# Nanobody substitutions against a Hyphomicrobiales transcriptional regulator

The target was a transcriptional regulator from Hyphomicrobiales, possibly a single domain of it.

Target sequence: MDGAANDPRTLRYVAEITRKLAKMLSRSRYHMLVYLLEMTAVEADSLADEQDPKRAPEPKRPQSSGG

Starting nanobody, numbered sequentially along the chain: QVQLQESGGGLVQAGGSLTLSCAVSGLTRRIKATGWFRQAPGKEREFVAAITAAGLLTYYTDSVKGRFTISRDNAKNTVFLQMNSLKPEDTAVYYCAALARAILGPPLSPEHYNYWGQGTQVTVSS

Here is the predicted structure of the unmutated complex.
């Protein structure tokens, strides 16, 4: 439960599904709903990037608390 | 960090066309929207157009609707502003900007945007 909820793969999946939902509604009149779904997808990918050990180097390790 | 570099500005006659490009680099996956703003001499920086990260939503200020088109090529991390039917009133420095934080509405104000390019001059002669 704890490991699955914080898994970067879960976050990538959330981003993927959320982008598909945004695209499904993209030609609808519900512009705010599409907007929020796009924002959610980007946020999920950003959070996954923060947990991905292969992403760009973080600030110097001794200066940064966790990530 | 996110870095933005505009290109494509120049001198053009009224009625002409110009395409501006904004190359975006750095932590680009954090970008939620990219926009174009412009500033004429003696005026405040004003919103022109914006596009969301997946390109599903675009926004335009009223004075450019039907003449300007914002688009993106995510493979190249580049946002474009196609400007047609240019008028002398479009003369300004054009700035590209990137939104990297969540906001609860369309990102139509300069204070929404986290990162800014240095600007490219567009001059439309009569």
């Amino acid at each position: 439960m704890d490991g699955a909820a914080n898994d970067p793969r879960t976050l990538r999946y959330v981003a993927e599904i959320t982008r598909k939902l945004a695209k499904m509604l993209s030609r609808s009149r519900y512009h705010m709903l599409v907007y929020l779904l796009e924002m959610t997808a980007v946020e999920a990918d950003s959070l996954a990037d923060e947990q991905d050990p292969k992403r760009a180097p973080e600030p110097k390790r001794p200066q940064s608390s966790g990530g | 960090q996110v870095q933005l570099q505009e290109s494509g500005g120049g001198l053009v006659q009224a009625g002409g066309s110009l395409t501006l490009s904004c190359a975006v680099s750095g932590l680009t996956r954090r970008i939620k929207a990219t926009g174009w703003f412009r500033q004429a001499p003696g005026k405040e920086r004003e919103f022109v157009a914006a596009i969301t990260a997946a390109g599903l939503l675009t926004y335009y200020t009223d004075s450019v609707k039907g003449r300007f088109t914002i688009s993106r090529d995510n493979a190249k991390n580049t946002v474009f502003l196609q400007m047609n039917s240019l008028k002398p009133e479009d003369t300004a420095v054009y700035y590209c900007a990137a939104l990297a934080r969540a906001i609860l509405g369309p990102p139509l104000s300069p204070e929404h945007y986290n990162y800014w390019g240095q600007g490219t001059q567009v001059t439309v002669s009569s």

All structures and changes in binding described here were predicted by computation, and none was measured.

## 1. Y59N and I103L

The first variant combined Y59N in CDR2 with I103L in CDR3 and came out behind the starting design in the prediction. Binder Tyr59 had grazed the target's Tyr35, whereas asparagine made no lasting contact. Leu103 kept the backbone hydrogen bond that Ile103 had made to the same tyrosine. Elsewhere, binder Thr52 settled against Tyr35, and binder Arg29 lost its salt bridge to target Asp45. Neither substitution could be blamed individually, and the starting design remained the template.

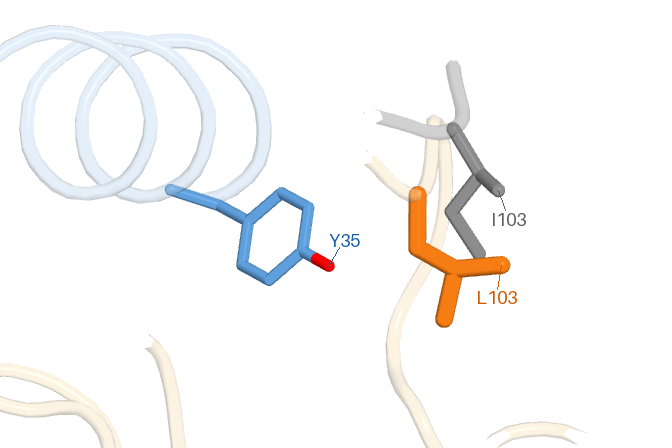
Close-up of I103L beside target Tyr35, with the old side chain in gray, the new one in orange and the target in blue. Throughout, dashed lines are the polar contacts of just the one model drawn; the discussion ignores those that don't recur across predictions.

## 2. A54Y

With A54Y in CDR2, the modelled interaction got stronger. Alanine had only brushed the target's Glu38. Tyrosine lay against target Arg19, Glu38, Ala41 and Val42 and made a backbone hydrogen bond to Glu38, while binder Leu56 added a contact with target Lys23. The ring probably covered helical surface that a methyl group could not reach, including the nonpolar stems of the charged residues. This variant became the template.

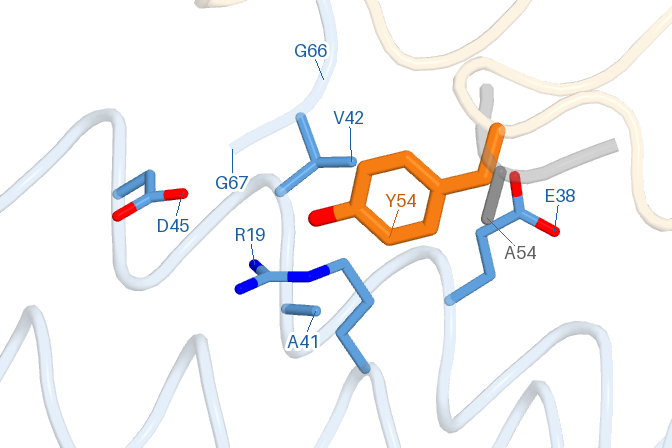
A54Y with target Arg19, Glu38, Ala41, Val42 and Asp45.

## 3. Y54S

Y54S, at the same position, was expected to reduce affinity sharply. The variant could not be placed reliably on the target, so there were no new contacts to interpret. Serine offers a hydroxyl but none of the broad surface that tyrosine had laid over target Arg19, Ala41 and Val42, which suggested that the ring mattered. Tyr54 stayed.

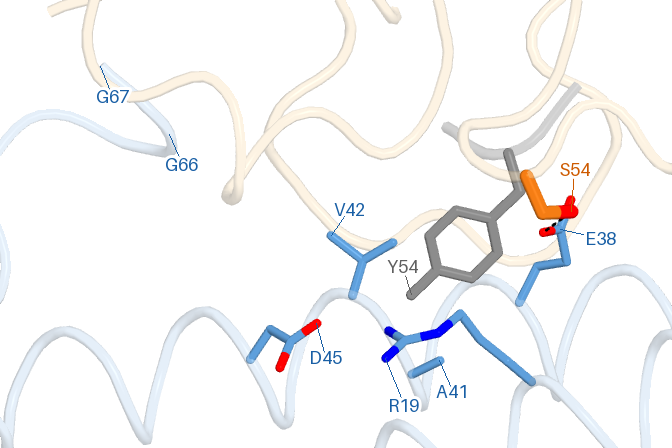
Y54S with target Arg19, Glu38, Ala41, Val42 and Asp45.

## 4. Y59Q

The predicted effect of Y59Q in CDR2 was negative. Glutamine did not maintain the light contact between binder Tyr59 and target Tyr35, and the nanobody shifted on the target. Binder Leu56 gained a backbone hydrogen bond to target Glu38, and binder Arg29 moved away from the like charge of target Arg55, but these apparent benefits did not compensate. Tyr59 may have helped to set the binding orientation, and it was retained.

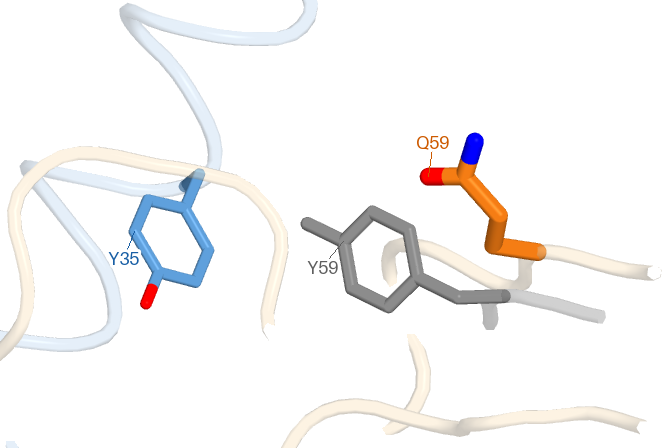
Y59Q next to target Tyr35.

## 5. T52L and G105F

Pairing T52L in CDR2 with G105F in CDR3 made the modelled interaction weaker. Binder Thr52 had hydrogen-bonded to target Glu38 and rested against both it and Met39. Leucine touched Tyr35 and Glu38 but had no hydroxyl for that bond. Phe105 preserved the backbone hydrogen bond to target Tyr35.

The nanobody also shifted. Binder Lys32, Ala53 and Tyr54 found new contacts with target Ser46, Val42 and Ala41, respectively. However, Ala53 lost its backbone hydrogen bond to Glu38, and binder Leu56 came away from target Ser26 and Val34. Either substitution might have been responsible, and neither was kept.

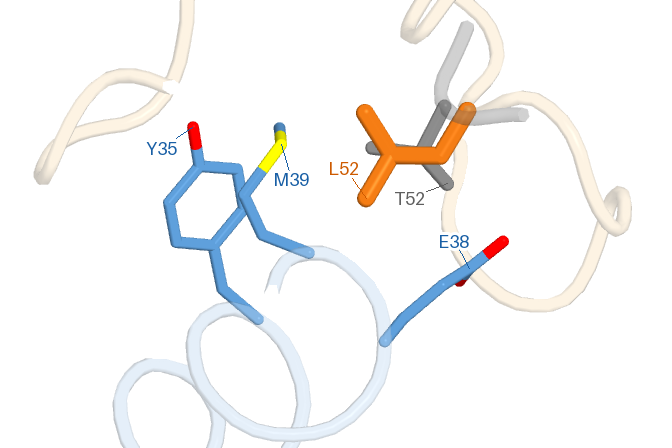
T52L among target Tyr35, Glu38 and Met39.

## 6. R30T

R30T in CDR1 left predicted affinity essentially unchanged. Arginine and threonine both only skimmed the target's Val42 and Ser46, and a new contact between binder Pro106 and target Met32 brought no evident benefit. In this template, position 30 seemed too peripheral for length or charge to count for much. The template kept its arginine.

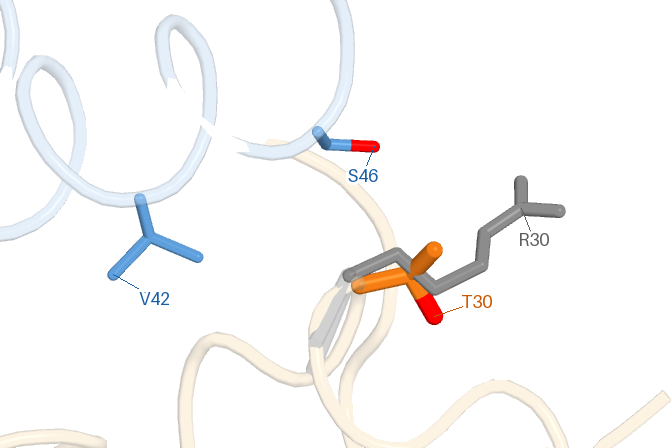
R30T near target Val42 and Ser46.

## 7. Y59N

Made alone on the Tyr54 template, Y59N came out behind in the prediction. The glancing contact with target Tyr35 disappeared again, and binder Ala53 lost its backbone hydrogen bond to target Glu38. Both amides had now fared worse than tyrosine. So light a contact hardly explained this, and the ring may also have supported the shape of CDR2. The substitution was dropped.

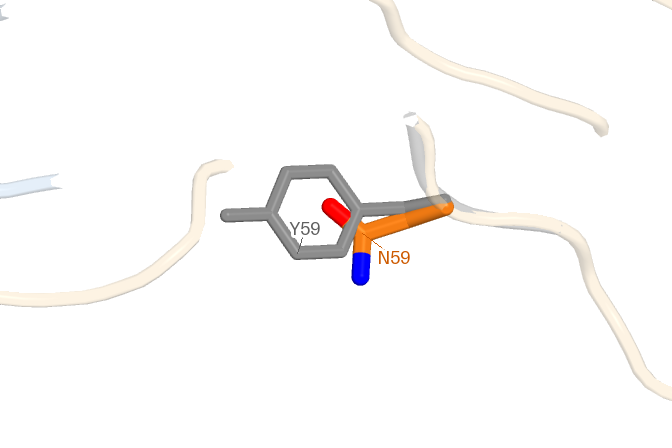
Y59N, with the old binder laid onto the new pose and no target residue close enough to be drawn.

## 8. L56S

The modelled interaction became much weaker with L56S in CDR2. Leucine had nestled among the target's Ala22, Lys23, Ser26, Val34 and Glu38. Serine contacted only Glu38, hydrogen-bonding to it through both backbone and side chain. Those bonds, which must compete with water, were apparently a poor exchange for burying a branched hydrophobic group between helices. Leu56 remained in the template.

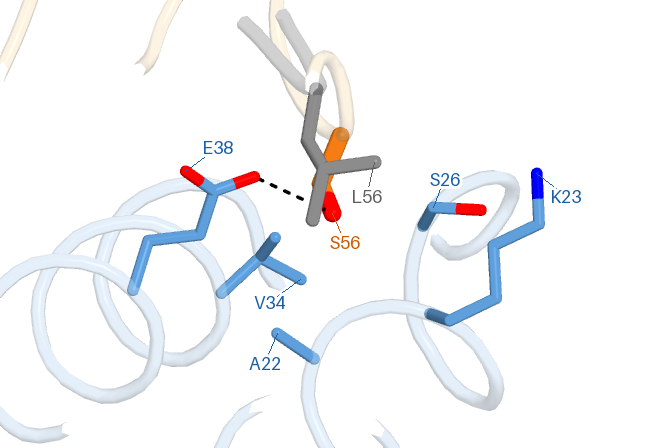
L56S with target Ala22, Lys23, Ser26, Val34 and Glu38.

## 9. T52R

T52R had a strongly negative predicted effect. No dependable arrangement of the complex emerged, so the cause could only be inferred. Arginine might seem a natural partner for the target's Glu38, but the compact threonine already hydrogen-bonded to that residue while fitting against target Met39. There was probably too little room for a long side chain, whatever its charge. Thr52 was kept.

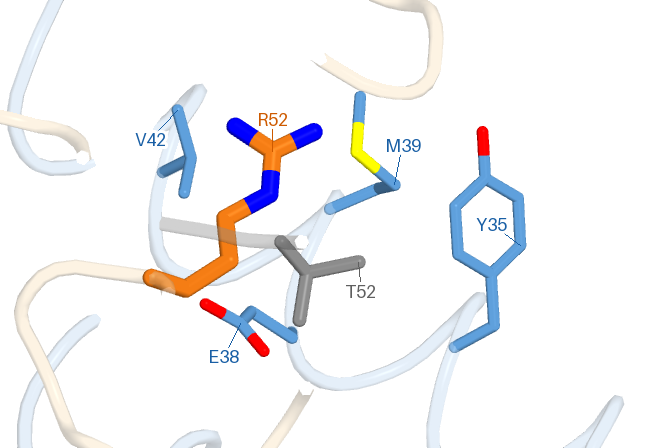
T52R with target Tyr35, Glu38, Met39 and Val42.

## 10. P106A

In CDR3, P106A was expected to reduce affinity. Proline had lightly touched the target's Met32 and Tyr35, and alanine held no persistent contact. Little surface was lost, so the cost may have come partly from loop flexibility, since proline restricts the backbone and can hold a loop near its bound shape. The template was unchanged.

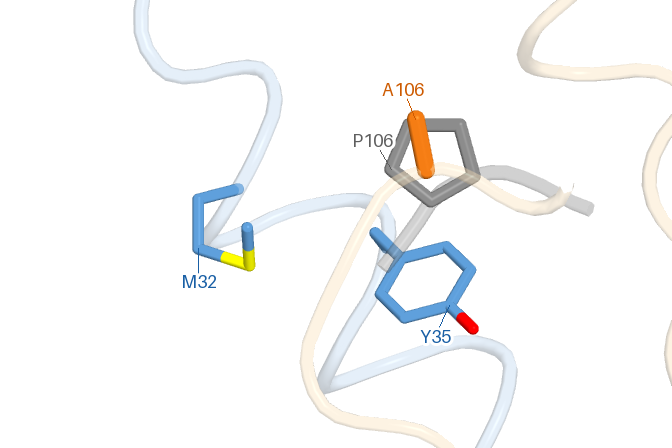
P106A beside target Met32 and Tyr35.

## 11. G105W

G105W, one residue earlier in CDR3, came out behind the template in the prediction. Glycine had made a backbone hydrogen bond to target Tyr35. Tryptophan instead pressed against Met32 and Tyr35, and binder Leu104 also reached Met32. The nanobody shifted, however, and its Ala53 lost the backbone hydrogen bond to target Glu38. The bulky indole seemed to gain local contact at the expense of the overall fit, and it was not adopted.

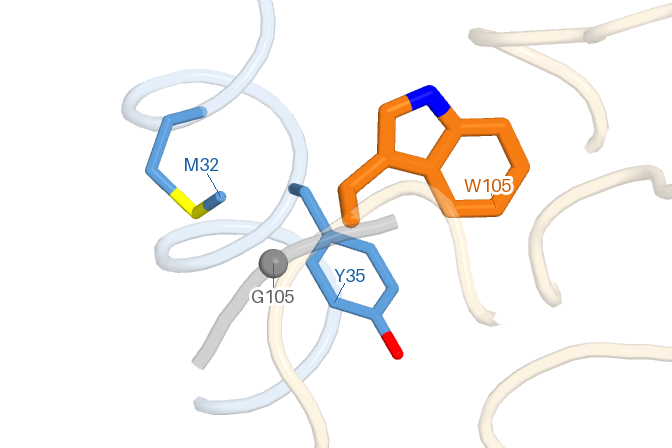
G105W near target Met32 and Tyr35, with the old binder laid onto the new pose.

## 12. L104G and G105V

Together, L104G and G105V in CDR3 had a positive predicted effect. Leu104 had made no consistent contact, whereas glycine just reached the target's Met32, Tyr35 and Leu36. Val105 kept the backbone hydrogen bond to Tyr35, and binder Pro106 now rested on Met32. Moving the glycine one position may have seated the loop better, with the β-branched valine limiting its motion, but the two contributions could not be separated. Both substitutions entered the template.

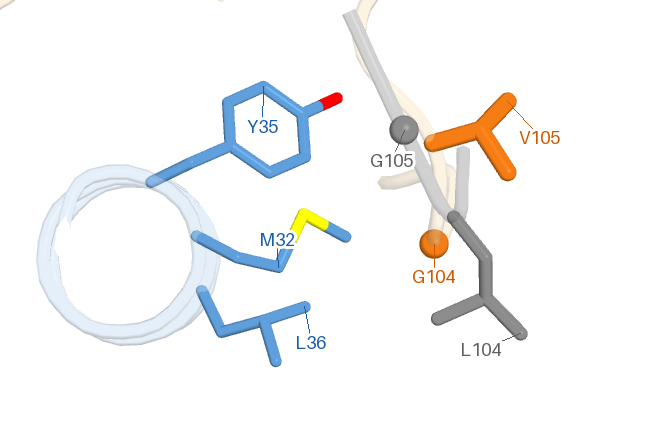
L104G and G105V alongside target Met32, Tyr35 and Leu36.

## 13. K32Y

K32Y in CDR1 was expected to enhance affinity. Lysine had lain along the target's Met39, Val42 and Glu43, forming a salt bridge with Glu43. Tyrosine covered the same residues and replaced the salt bridge with a hydrogen bond. A rigid ring plausibly suited the nonpolar Met39 and Val42 better while still giving the glutamate a partner.

The loop's other contacts changed too. Binder Arg29 gave up its salt bridge to target Asp49 and left the vicinity of target Arg12. Binder Arg30 moved against target Asp45 and Ser46, in turn approaching the like charge of Arg12. This variant became the template.

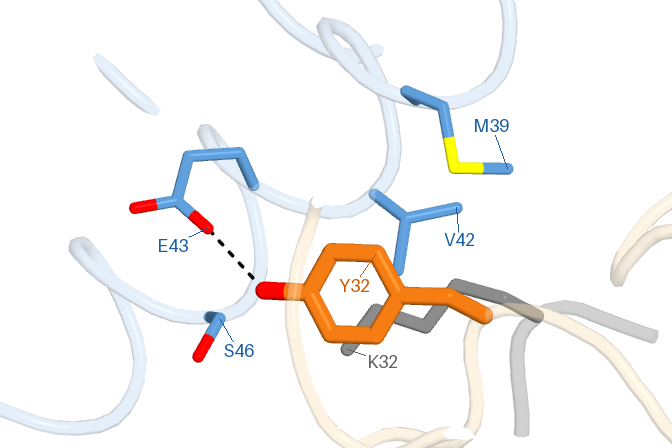
K32Y with target Met39, Val42, Glu43 and Ser46.

## 14. G104F

The prediction put G104F about level with the template. Like glycine, phenylalanine made only marginal contact with the target's Met32, Tyr35 and Leu36. Tolerance of so large a change suggested that this CDR3 side chain had room to spare and that the loop did not depend on glycine's flexibility. Gly104 was left in place.

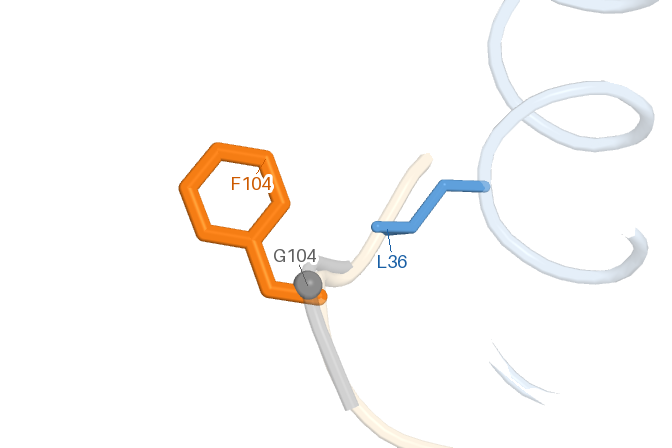
G104F near target Leu36.

## 15. I103L and G104V

Combining I103L and G104V in CDR3 made no appreciable difference to the modelled interaction. Position 103 still hydrogen-bonded to target Tyr35 through its backbone, which either isomer could supply. Val104 brushed target Met32, Tyr35 and Leu36 much as glycine had. Both positions appeared tolerant of these changes, and the template stayed as it was.

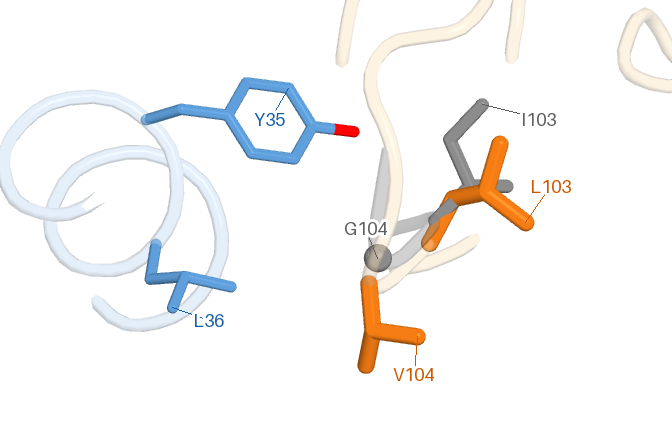
I103L and G104V beside target Tyr35 and Leu36.

## 16. Y32L and Y54A

With Y32L in CDR1 and Y54A in CDR2, the variant came out far behind in the prediction. Leu32 still covered target Met39 and Val42 but lost both the contact and the hydrogen bond with Glu43. Ala54 held on to target Glu38, including the backbone hydrogen bond, but no longer reached Arg19, Ala41 or Val42. Binder Arg30 withdrew from target Asp45, Ser46 and Arg12, while binder Arg29 returned to Asp49 and Arg12. The loss agreed with the earlier gain from each tyrosine, though it could not be apportioned between them. Neither substitution was kept.

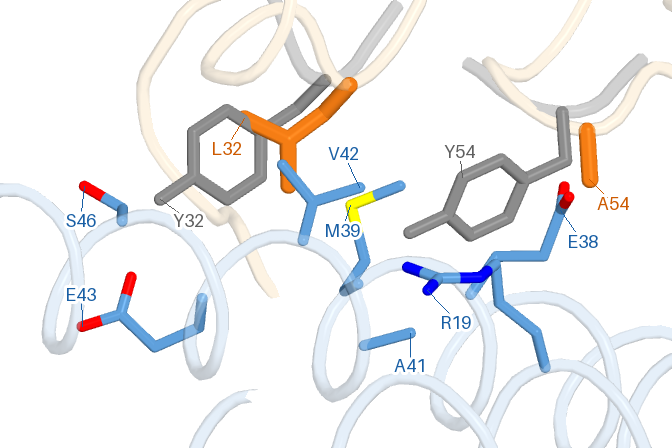
Y32L and Y54A with target Arg19, Glu38, Met39, Ala41, Val42, Glu43 and Ser46.

## What the predictions favored

The best design was variant 13, carrying K32Y, A54Y, L104G and G105V. It came out far ahead of the starting nanobody in the prediction, and its interface was modelled with confidence.

Final sequence: QVQLQESGGGLVQAGGSLTLSCAVSGLTRRIYATGWFRQAPGKEREFVAAITAYGLLTYYTDSVKGRFTISRDNAKNTVFLQMNSLKPEDTAVYYCAALARAIGVPPLSPEHYNYWGQGTQVTVSS

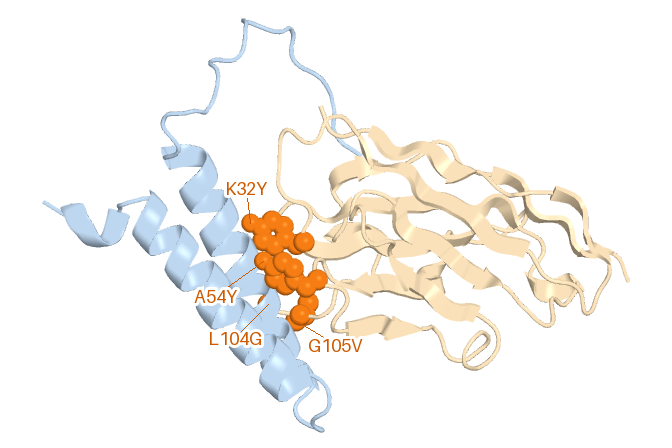
The whole final complex, with the target in pale blue, the binder in pale orange and the side chains that differ from the start as orange spheres.

The predictions favored close coverage of the target's helical face, with hydrogen bonds to Tyr35, Glu38 and Glu43. CDR2 carried much of this through a small hydroxyl-bearing Thr52 beside target Glu38, an aromatic Tyr54 over Arg19, Ala41 and Val42, and a hydrophobic Leu56 between Ala22 and Val34. Binder Leu57, never varied, lay against target Val34 and Tyr35. In CDR1, tyrosine at 32 combined nonpolar contact with a hydrogen bond to target Glu43, and Arg30 ended up in a salt bridge with target Asp49.

CDR3 held target Tyr35 through the backbone at 103 and 105 and the ring of Pro107, while Pro106 met target Met32. The preferred loop had valine at 105, tested only alongside L104G, and position 104 accepted glycine, valine or phenylalanine.

The predictions argued against serine at binder positions 54 and 56, arginine at 52, amides in place of Tyr59, alanine in place of Pro106, and tryptophan at 105. Extra hydrogen bonds or a complementary charge did not appear to make up for a poorer fit.